Replacement trials on a minibinder against an archaeal GON domain protein

The target was a GON domain-containing protein from a Thermoprotei archaeon.

Target sequence: MTLENQDDKLAGVCGLYCGNCIIYRIYHDNFTKAAEVLAKAFGIASEEIKCYGCRSSDSKSWSKDCYFKKCAEKRGIDFCYKCEKYPCPQLLEFANAAEHRKVIFENNQRIREVGLRKWLEEQDKKWRCPVCKGKVSFYNVRCPHCGNTLKI

Starting binder: NLSKKEKLKKMAKKFVKVFNELEEETGIGIDSEEDQERFFEFFTEIYGDKLSPEDREELKEFFKEFFKNR

In silico complex, binder last:
Amino acid sequence: MTLENQDDKLAGVCGLYCGNCIIYRIYHDNFTKAAEVLAKAFGIASEEIKCYGCRSSDSKSWSKDCYFKKCAEKRGIDFCYKCEKYPCPQLLEFANAAEHRKVIFENNQRIREVGLRKWLEEQDKKWRCPVCKGKVSFYNVRCPHCGNTLKI
Amino acid sequence: NLSKKEKLKKMAKKFVKVFNELEEETGIGIDSEEDQERFFEFFTEIYGDKLSPEDREELKEFFKEFFKNR
């Protein structure tokens, strides 16, 4: 199953890309000051600001309580777009709740067209600083690695 | 000691300060009003669960003002 290797962990069941998620970037790029700020805001320990991706079964991952992850697991599917009810009301509400989520349906369509591995390659290239190639999040307006202004 | 209005201003400045600290390290930004509203809603769920609708709206106006001038 291609969803078992580490690259596949970056493809959310709902169609989000974990590689550009701010929580994922904070944890994997070791932005410990940002982790402390968010932990204080959430009232939790900074060690709890961690994410292993949507496909992880680790109970310590940020993704542990995701409705769509649990729904897909219960239904025996690996993507929401494979559900007969897709796009369901819950997914539509989730997608419209934040700017970074509005690409869910475009992403799911692209995955269907080119396959998961090709889509992951496209996302990896898209969410990198054009100057230093460091990974960036959806909300980045400046590369945290080199300071370059971003257009993403 | 502080008036209600001054307490709301102080809270709004705290929201902006927290965001600036995140931006400094991570390079994140929120240029659209929609994203600004999302971050405001996020912070009020953490800090503002006892705010009246009127106080929440006034807090939002202070947040937008201070964020614009940060």
């Amino acid at each position: 199953m291609t969803l078992e290797n580490q690259d596949d962990k970056l493809a959310g069941v709902c169609g989000l890309y974990c590689g550009n998620c701010i929580i994922y970037r904070i944890y994997h790029d070791n932005f410990t000051k940002a982790a402390e700020v968010l932990a204080k805001a959430f009232g939790i320990a900074s060690e709890e600001i961690k994410c292993y991706g949507c496909r992880s079964s680790d109970s310590k991952s940020w993704s542990k309580d995701c409705y769509f992850k649990k729904c897909a697991e219960k239904r025996g599917i690996d993507f929401c777009y494979k559900c007969e009810k897709y796009p369901c009301p819950q997914l539509l509400e989730f997608a419209n709740a934040a700017e970074h989520r509005k690409v869910i349906f475009e992403n799911n369509q692209r995955i269907r067209e080119v396959g998961l591995r090709k889509w992951l390659e496209e996302q990896d290239k898209k969410w990198r600083c054009p100057v230093c190639k460091g990974k960036v999040s959806f909300y980045n307006v400046r590369c945290p690695h080199c300071g370059n202004t971003l257009k993403i | 000691n502080l008036s209600k209005k001054e307490k709301l201003k102080k809270m709004a400045k705290k929201f902006v300060k927290v965001f600036n600290e995140l931006e400094e390290e991570t390079g994140i930004g929120i240029d659209s009003e929609e994203d600004q509203e999302r971050f405001f809603e996020f912070f009020t769920e953490i800090y503002g669960d006892k705010l009246s609708p009127e106080d929440r709206e006034e807090l939002k106006e202070f947040f937008k003002e201070f964020f614009k001038n940060r």

All structures and binding outcomes here were computed rather than measured, and may be mistaken.

In trial 1, Ile28→Ala/Phe39→Met/Phe43→Leu was predicted to benefit binding relative to the starting design. In the loop after the binder's first helix, Ala28 kept isoleucine's contact with target Tyr139 but gave up target Ile22. In the second helix, Met39 grazed Tyr139, whereas Phe39 had made no steady contact, and position 43 stayed clear of the target. Binder Gly27 lost a hydrogen bond to target Asn140. These contacts did not explain the gain. All three replacements were carried forward in the new incumbent.

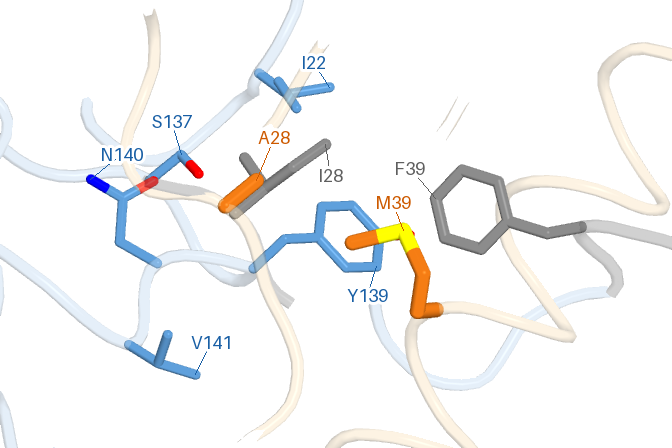
Ile28→Ala and Phe39→Met near target Ile22 and Tyr139, with old side chains gray, new ones orange and target residues blue. The close-ups each come from a single predicted structure, whose polar contacts are dashed; the text follows the consensus of the predictions, so the two can differ.

In trial 2, simulations predicted that the Phe42→Leu variant would bind about as favorably as the incumbent. From the binder's second helix, phenylalanine had rested against target Ile22, Leu38 and Tyr139, and leucine missed only Leu38. This greasy patch apparently did not require an aromatic ring. The incumbent stayed.

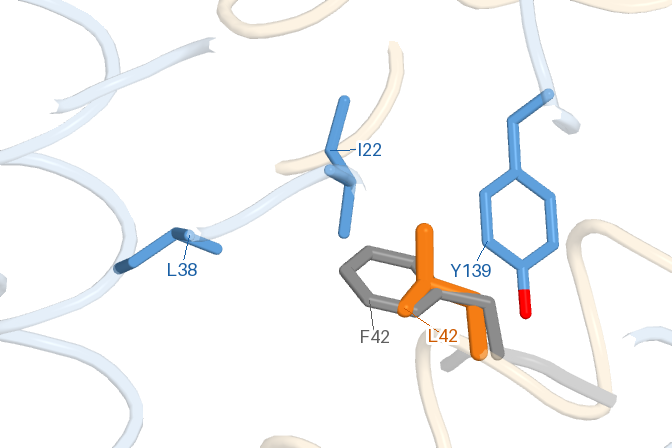
Binder Phe42→Leu with target Ile22, Leu38 and Tyr139.

In trial 3, the Gly29→Tyr/Arg38→Val variant was expected to bind far less strongly, and was dropped. Binder Gly29 had made a backbone-to-backbone hydrogen bond with target Tyr139, while Arg38 had lain against target Phe138 and Tyr139. The variant could not be placed reliably. The loop may have needed glycine's flexibility, or valine may have suited the second helix poorly.

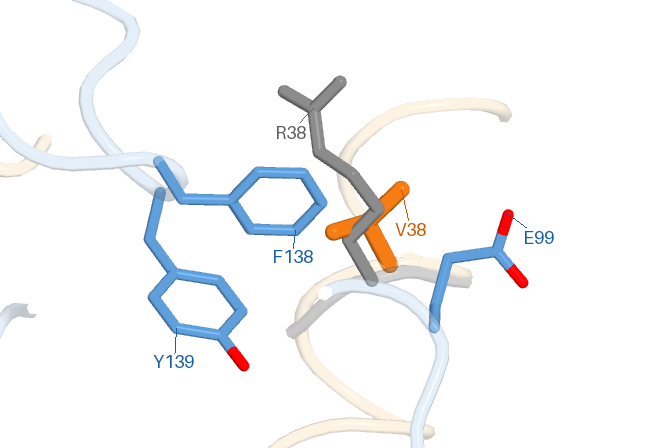
Arg38→Val, overlaid on the earlier design's pose, near target Glu99, Phe138 and Tyr139.

In trial 4, Phe42→Tyr/Tyr47→Trp sharply lowered modelled affinity and was discarded. Binder Phe42 had occupied the hydrophobic patch, and Tyr47, further along the same helix, had just brushed target Ala41. No dependable binding geometry emerged. Burying a hydroxyl at 42 or adding bulk at 47 could each have been costly.

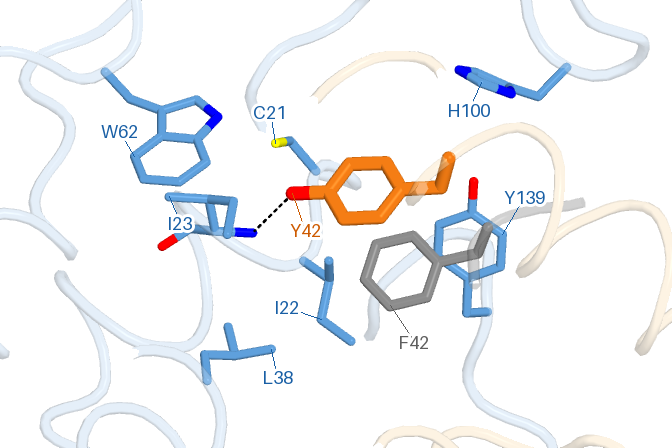
Binder Phe42→Tyr among target Ile22, Ile23, Leu38 and Tyr139.

In trial 5, Glu25→Pro/Gly29→Met/Glu41→Leu was predicted to be highly detrimental, and the incumbent stood. Binder Glu25 had touched target Phe31 and Lys33 and hydrogen-bonded to the backbone of Thr32, Lys33 and Ala34. Binder Glu41 had contacted target Ala98 and Glu99, bonding to the latter's backbone. The variant's position was uncertain, but neither new side chain could supply those bonds, proline tends to disrupt helices, and Gly29 was again gone.

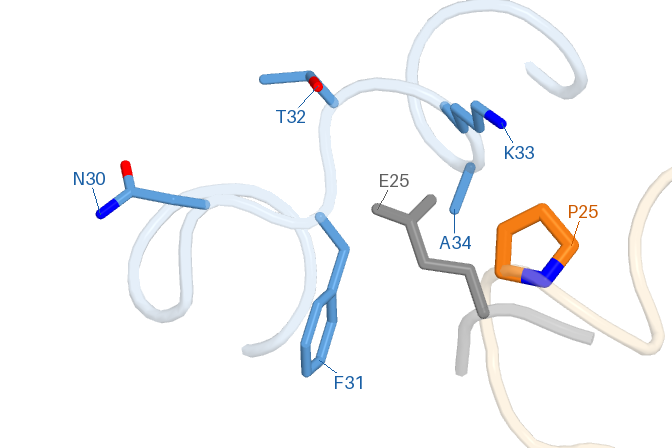
Glu25→Pro beside target Phe31, Thr32, Lys33 and Ala34.

In trial 6, the Gly27→Asn variant was predicted in simulations to bind less favorably than the incumbent and was not kept. The loop glycine had formed backbone hydrogen bonds with target Val141 and Arg142. Asparagine retained the Arg142 bond, leaned on Arg142 and Pro144, and bonded to the target's Cys143 backbone, but lost Val141. Binder Glu25 gained contact with target Ala34 while losing Phe31 and its bonds to Thr32 and Lys33. Fitting a side chain here seemed to disturb more valuable interactions nearby.

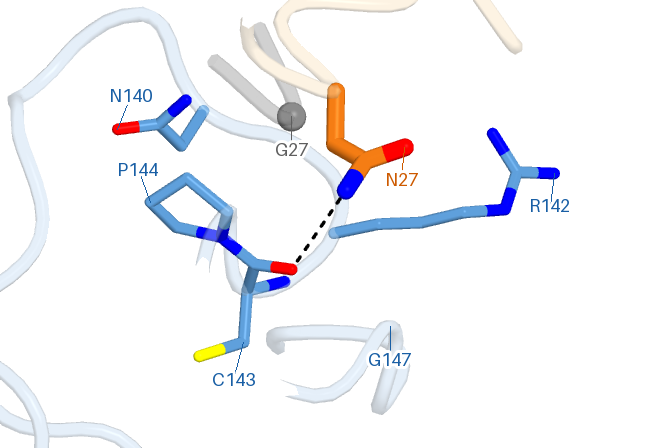
Gly27→Asn with target Arg142, Cys143 and Pro144.

In trial 7, the Arg38→Asn variant was expected to bind more strongly. Asparagine preserved arginine's contacts with target Phe138 and Tyr139 and added one with target Glu99. A compact polar residue perhaps fitted between them better than a long, flexible one, even without a positive charge. This variant became the incumbent.

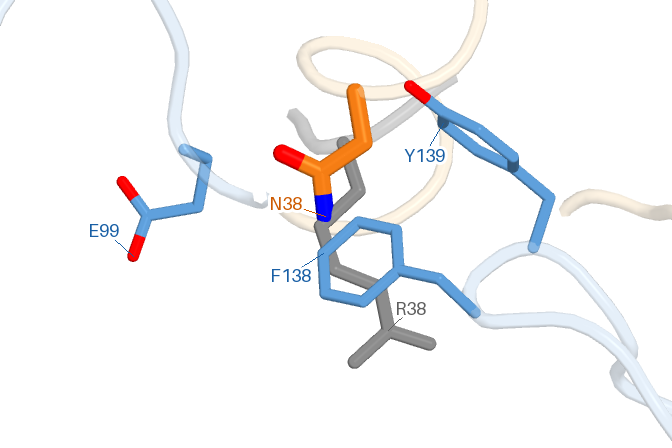
Arg38→Asn with target Glu99, Phe138 and Tyr139.

In trial 8, Thr26→Ile reduced computed affinity and was set aside. At the end of the binder's first helix, isoleucine kept threonine's contact with target Phe31 and backbone bond to Asn140, and also reached target Ile22, Ile26 and Ala34. However, binder Glu25 lost Phe31 and its bond to target Lys33, and binder Leu22 took over from Val18 against target Val37. The extra bulk may have nudged the helix out of place.

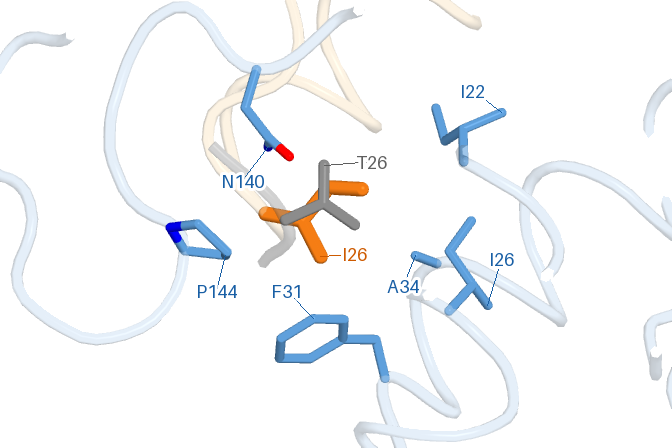
Binder Thr26→Ile with target Ile22, Ile26, Phe31 and Ala34.

In trial 9, Asp31→Phe/Asp35→Leu was predicted to harm binding severely and was not adopted. Binder Asp31, in the loop, had touched target Val141 and formed a salt bridge with Arg142, while Asp35 in the second helix had only skimmed Val141. The model found no trustworthy placement. Removing the acidic partner of Arg142 was a plausible cause, though it was not tested alone.

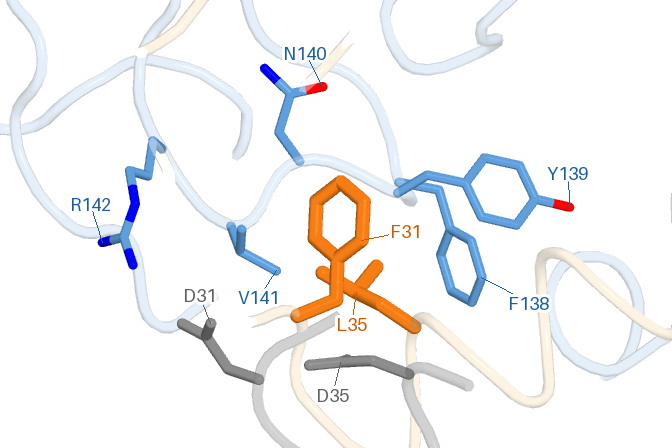
Asp31→Phe and Asp35→Leu, overlaid on the earlier design's pose, near target Val141 and Arg142.

In trial 10, simulations predicted that the Asp35→Glu/Tyr47→Phe variant would bind far less favorably, leaving the incumbent unchanged. Glu35 still only skimmed target Val141, Phe47 pressed more fully on target Ala41 than tyrosine had, and binder Thr26 reached target Ile26. The salt bridge from binder Asp31 to target Arg142 disappeared, which may have contributed to such a large loss from two conservative replacements.

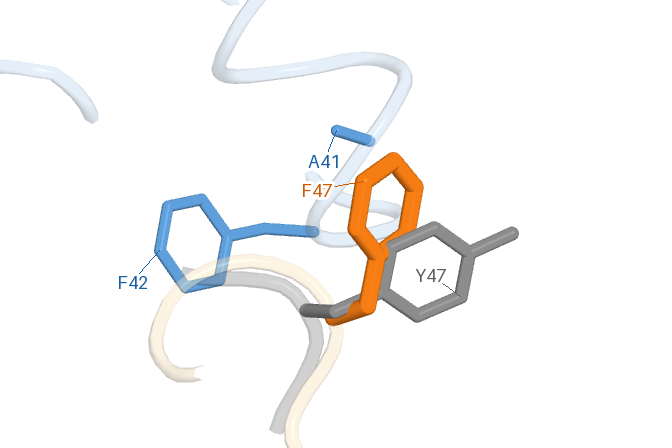
Tyr47→Phe beside target Ala41 and Phe42.

In trial 11, the Glu24→Arg/Tyr47→Gly variant was expected to bind more strongly. In the first helix, Arg24 lacked glutamate's marginal contact with target Lys33, and Gly47 grazed target Phe42 instead of Ala41. Binder Leu22 lost target Ala34, but binder Lys14 now settled against target Ala41 and Phe42 and hydrogen-bonded to the Ala41 backbone. Removing the ring may have made room for the lysine, although the two replacements were not separated. Both entered the incumbent.

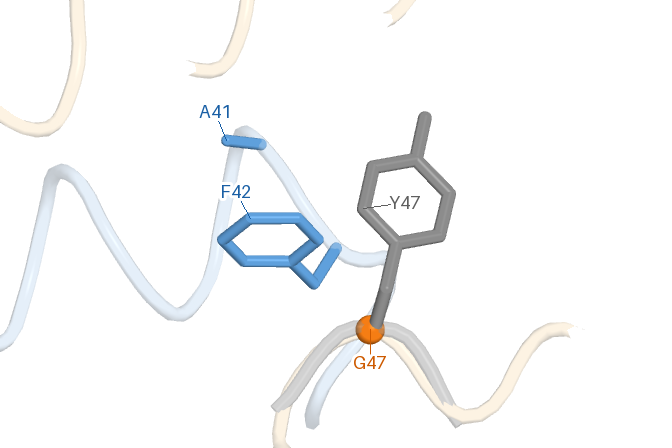
Tyr47→Gly beside target Ala41 and Phe42.

In trial 12, Asp31→Pro/Phe42→Ile greatly lowered modelled affinity and was dropped. Binder Asp31 had paired with target Arg142, and binder Phe42 had by now been resting on target Ile22, Ile23 and Tyr139. The bound arrangement was unresolved. Proline could not form the salt bridge, and isoleucine, branched close to the backbone, may have fitted the patch less well than leucine had.

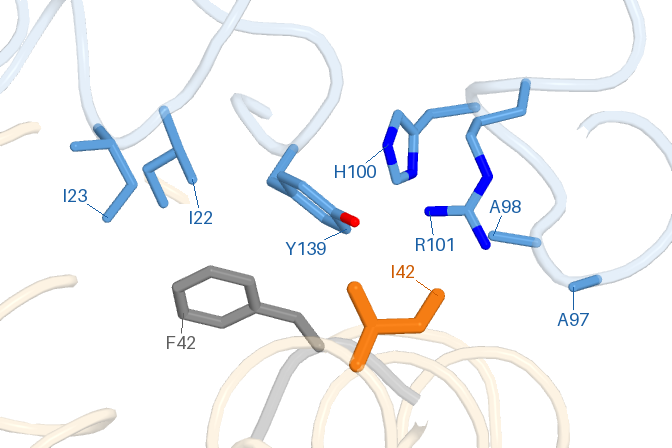
Binder Phe42→Ile, overlaid on the earlier design's pose, near target Ile22, Ile23 and Tyr139.

In trial 13, Ile46→Pro was predicted to be strongly detrimental and was discarded. Isoleucine had nestled against target Leu38, Phe42 and Trp62, and the variant had no reliable docked position. Proline probably both left this hydrophobic surface underfilled and distorted the binder's second helix.

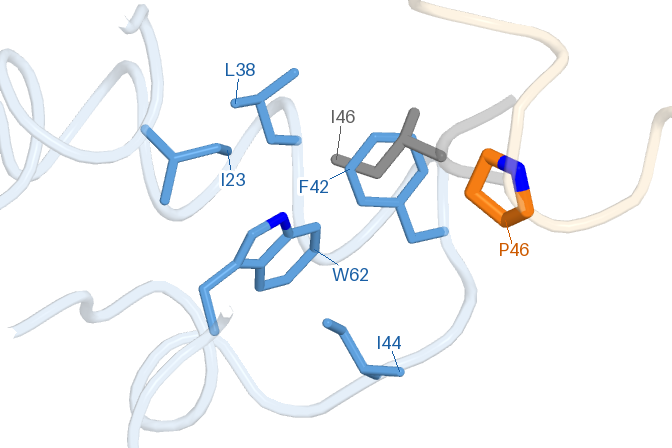
Ile46→Pro with target Leu38, Phe42 and Trp62.

In trial 14, the Glu34→Lys/Gly47→Phe variant was predicted in simulations to bind less favorably, so the incumbent remained. In the binder's second helix, Lys34 turned a like-charge approach to target Glu99 into a salt bridge, and Phe47 lay against target Ala41. Binder Leu22 and Glu25 gained contacts with target Val37 and Ala34, respectively. However, binder Lys14 lost its hold on target Ala41 and Phe42, and binder Lys17 approached the similarly charged target Lys40. These costs apparently outweighed the new bridge.

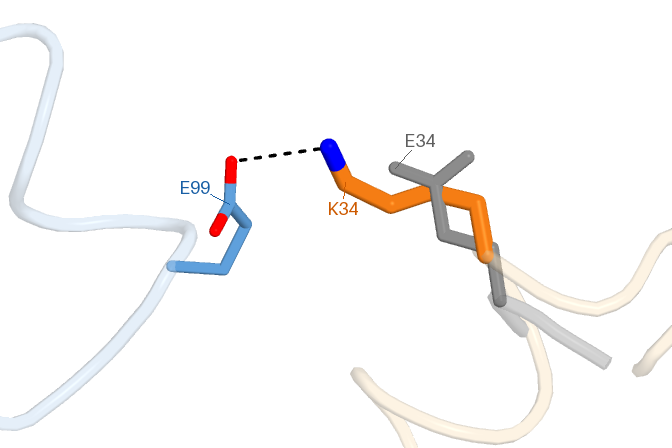
Glu34→Lys with target Glu99.

In trial 15, the Gly47→Phe/Glu54→Ser variant was expected to bind much less strongly and was not retained. Position 54, in the binder's third helix, had no steady target contact before or after. Phe47 again met target Ala41, and Lys14 again lost its interactions, despite added contacts from binder Leu22, Glu25 and Thr26. The repetition suggested that the ring displaced the lysine, but the contacts did not explain why this loss was larger.

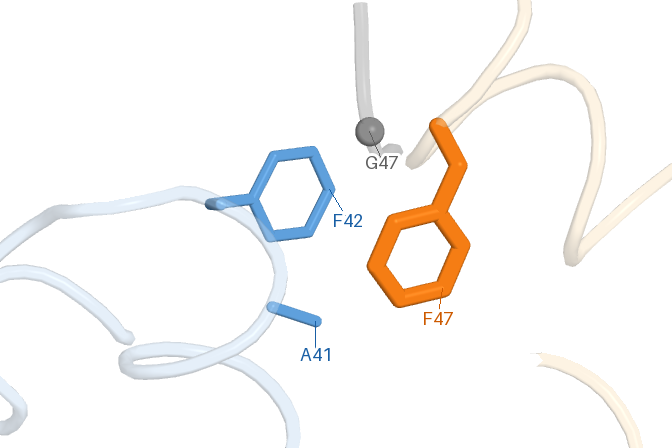
Gly47→Phe beside target Ala41 and Phe42.

In trial 16, Thr26→Ile/Glu34→Lys/Asp35→Arg lowered computed affinity substantially and was not kept. Ile26 made the same extra contacts as in trial 8, Lys34 bridged to target Glu99, and Arg35 traded a glancing contact with target Val141 for hydrogen bonds to the backbone of target Phe138 and Ile152. Binder Leu22 regained target Ala34, but Val18 lost target Val37, and Glu25 lost target Phe31 and its bond to Thr32. The first helix again appeared to shift, though the other replacements may have shared responsibility.

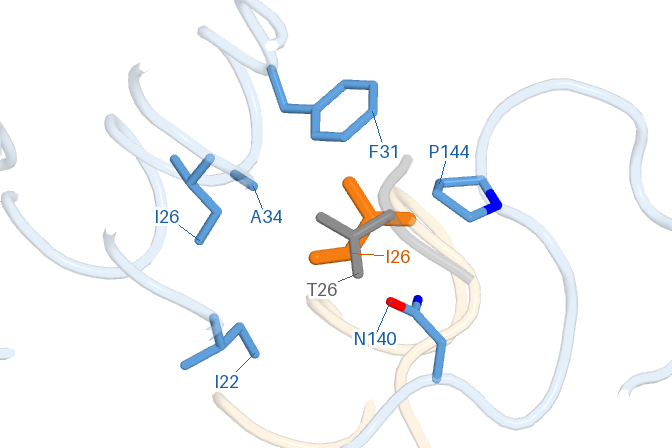
Binder Thr26→Ile near target Ile22, Ile26, Phe31 and Ala34.

The best design overall came from trial 11 and carried Glu24→Arg/Ile28→Ala/Arg38→Asn/Phe39→Met/Phe43→Leu/Tyr47→Gly. It was predicted to bind far better than the starting design, with a confidently modelled interface.

Final binder: NLSKKEKLKKMAKKFVKVFNELERETGAGIDSEEDQENMFEFLTEIGGDKLSPEDREELKEFFKEFFKNR

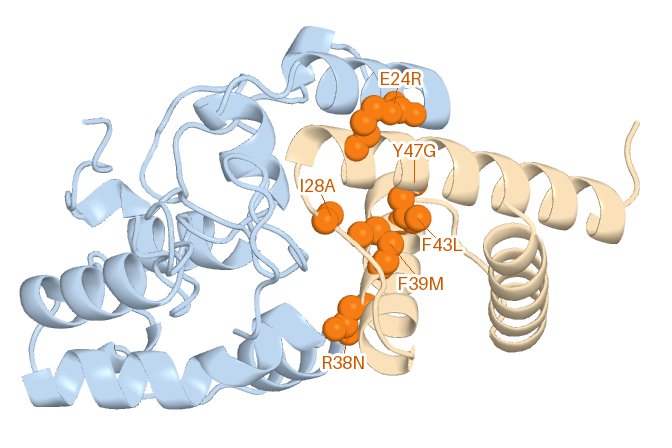
The final complex, with the target pale blue, the binder pale orange and side chains differing from the start as orange spheres.

The predictions favored a binder that covered the target's hydrophobic surface and anchored its edges with hydrogen bonds. Binder Phe15, Val18, Leu22, Leu43 and Ile46 lay across target Val37, Leu38, Phe42 and Trp62. Binder position 42 suited phenylalanine or leucine against target Ile22 and Tyr139. The loop did best with small residues, Gly27, Ala28 and Gly29, along the target's Tyr139 to Arg142 stretch, and with an acidic Asp31 facing Arg142.

Around this core, the models favored binder Glu25 bonding to the target backbone from Thr32 to Ala34, a modestly sized threonine at 26 and a compact polar asparagine at 38. The best design also had binder Glu41 bonded to the target's Glu99 backbone, Glu45 paired with target Arg101, and glycine at 47, which seemed to leave room for Lys14 to reach target Ala41. The predictions argued against proline in the contacting helices, replacing Gly27, Gly29 or Asp31, and bulky residues at 26 or 47, although several of these were tried only in combination. New contacts generally brought no predicted benefit when they cost the binder its existing anchors.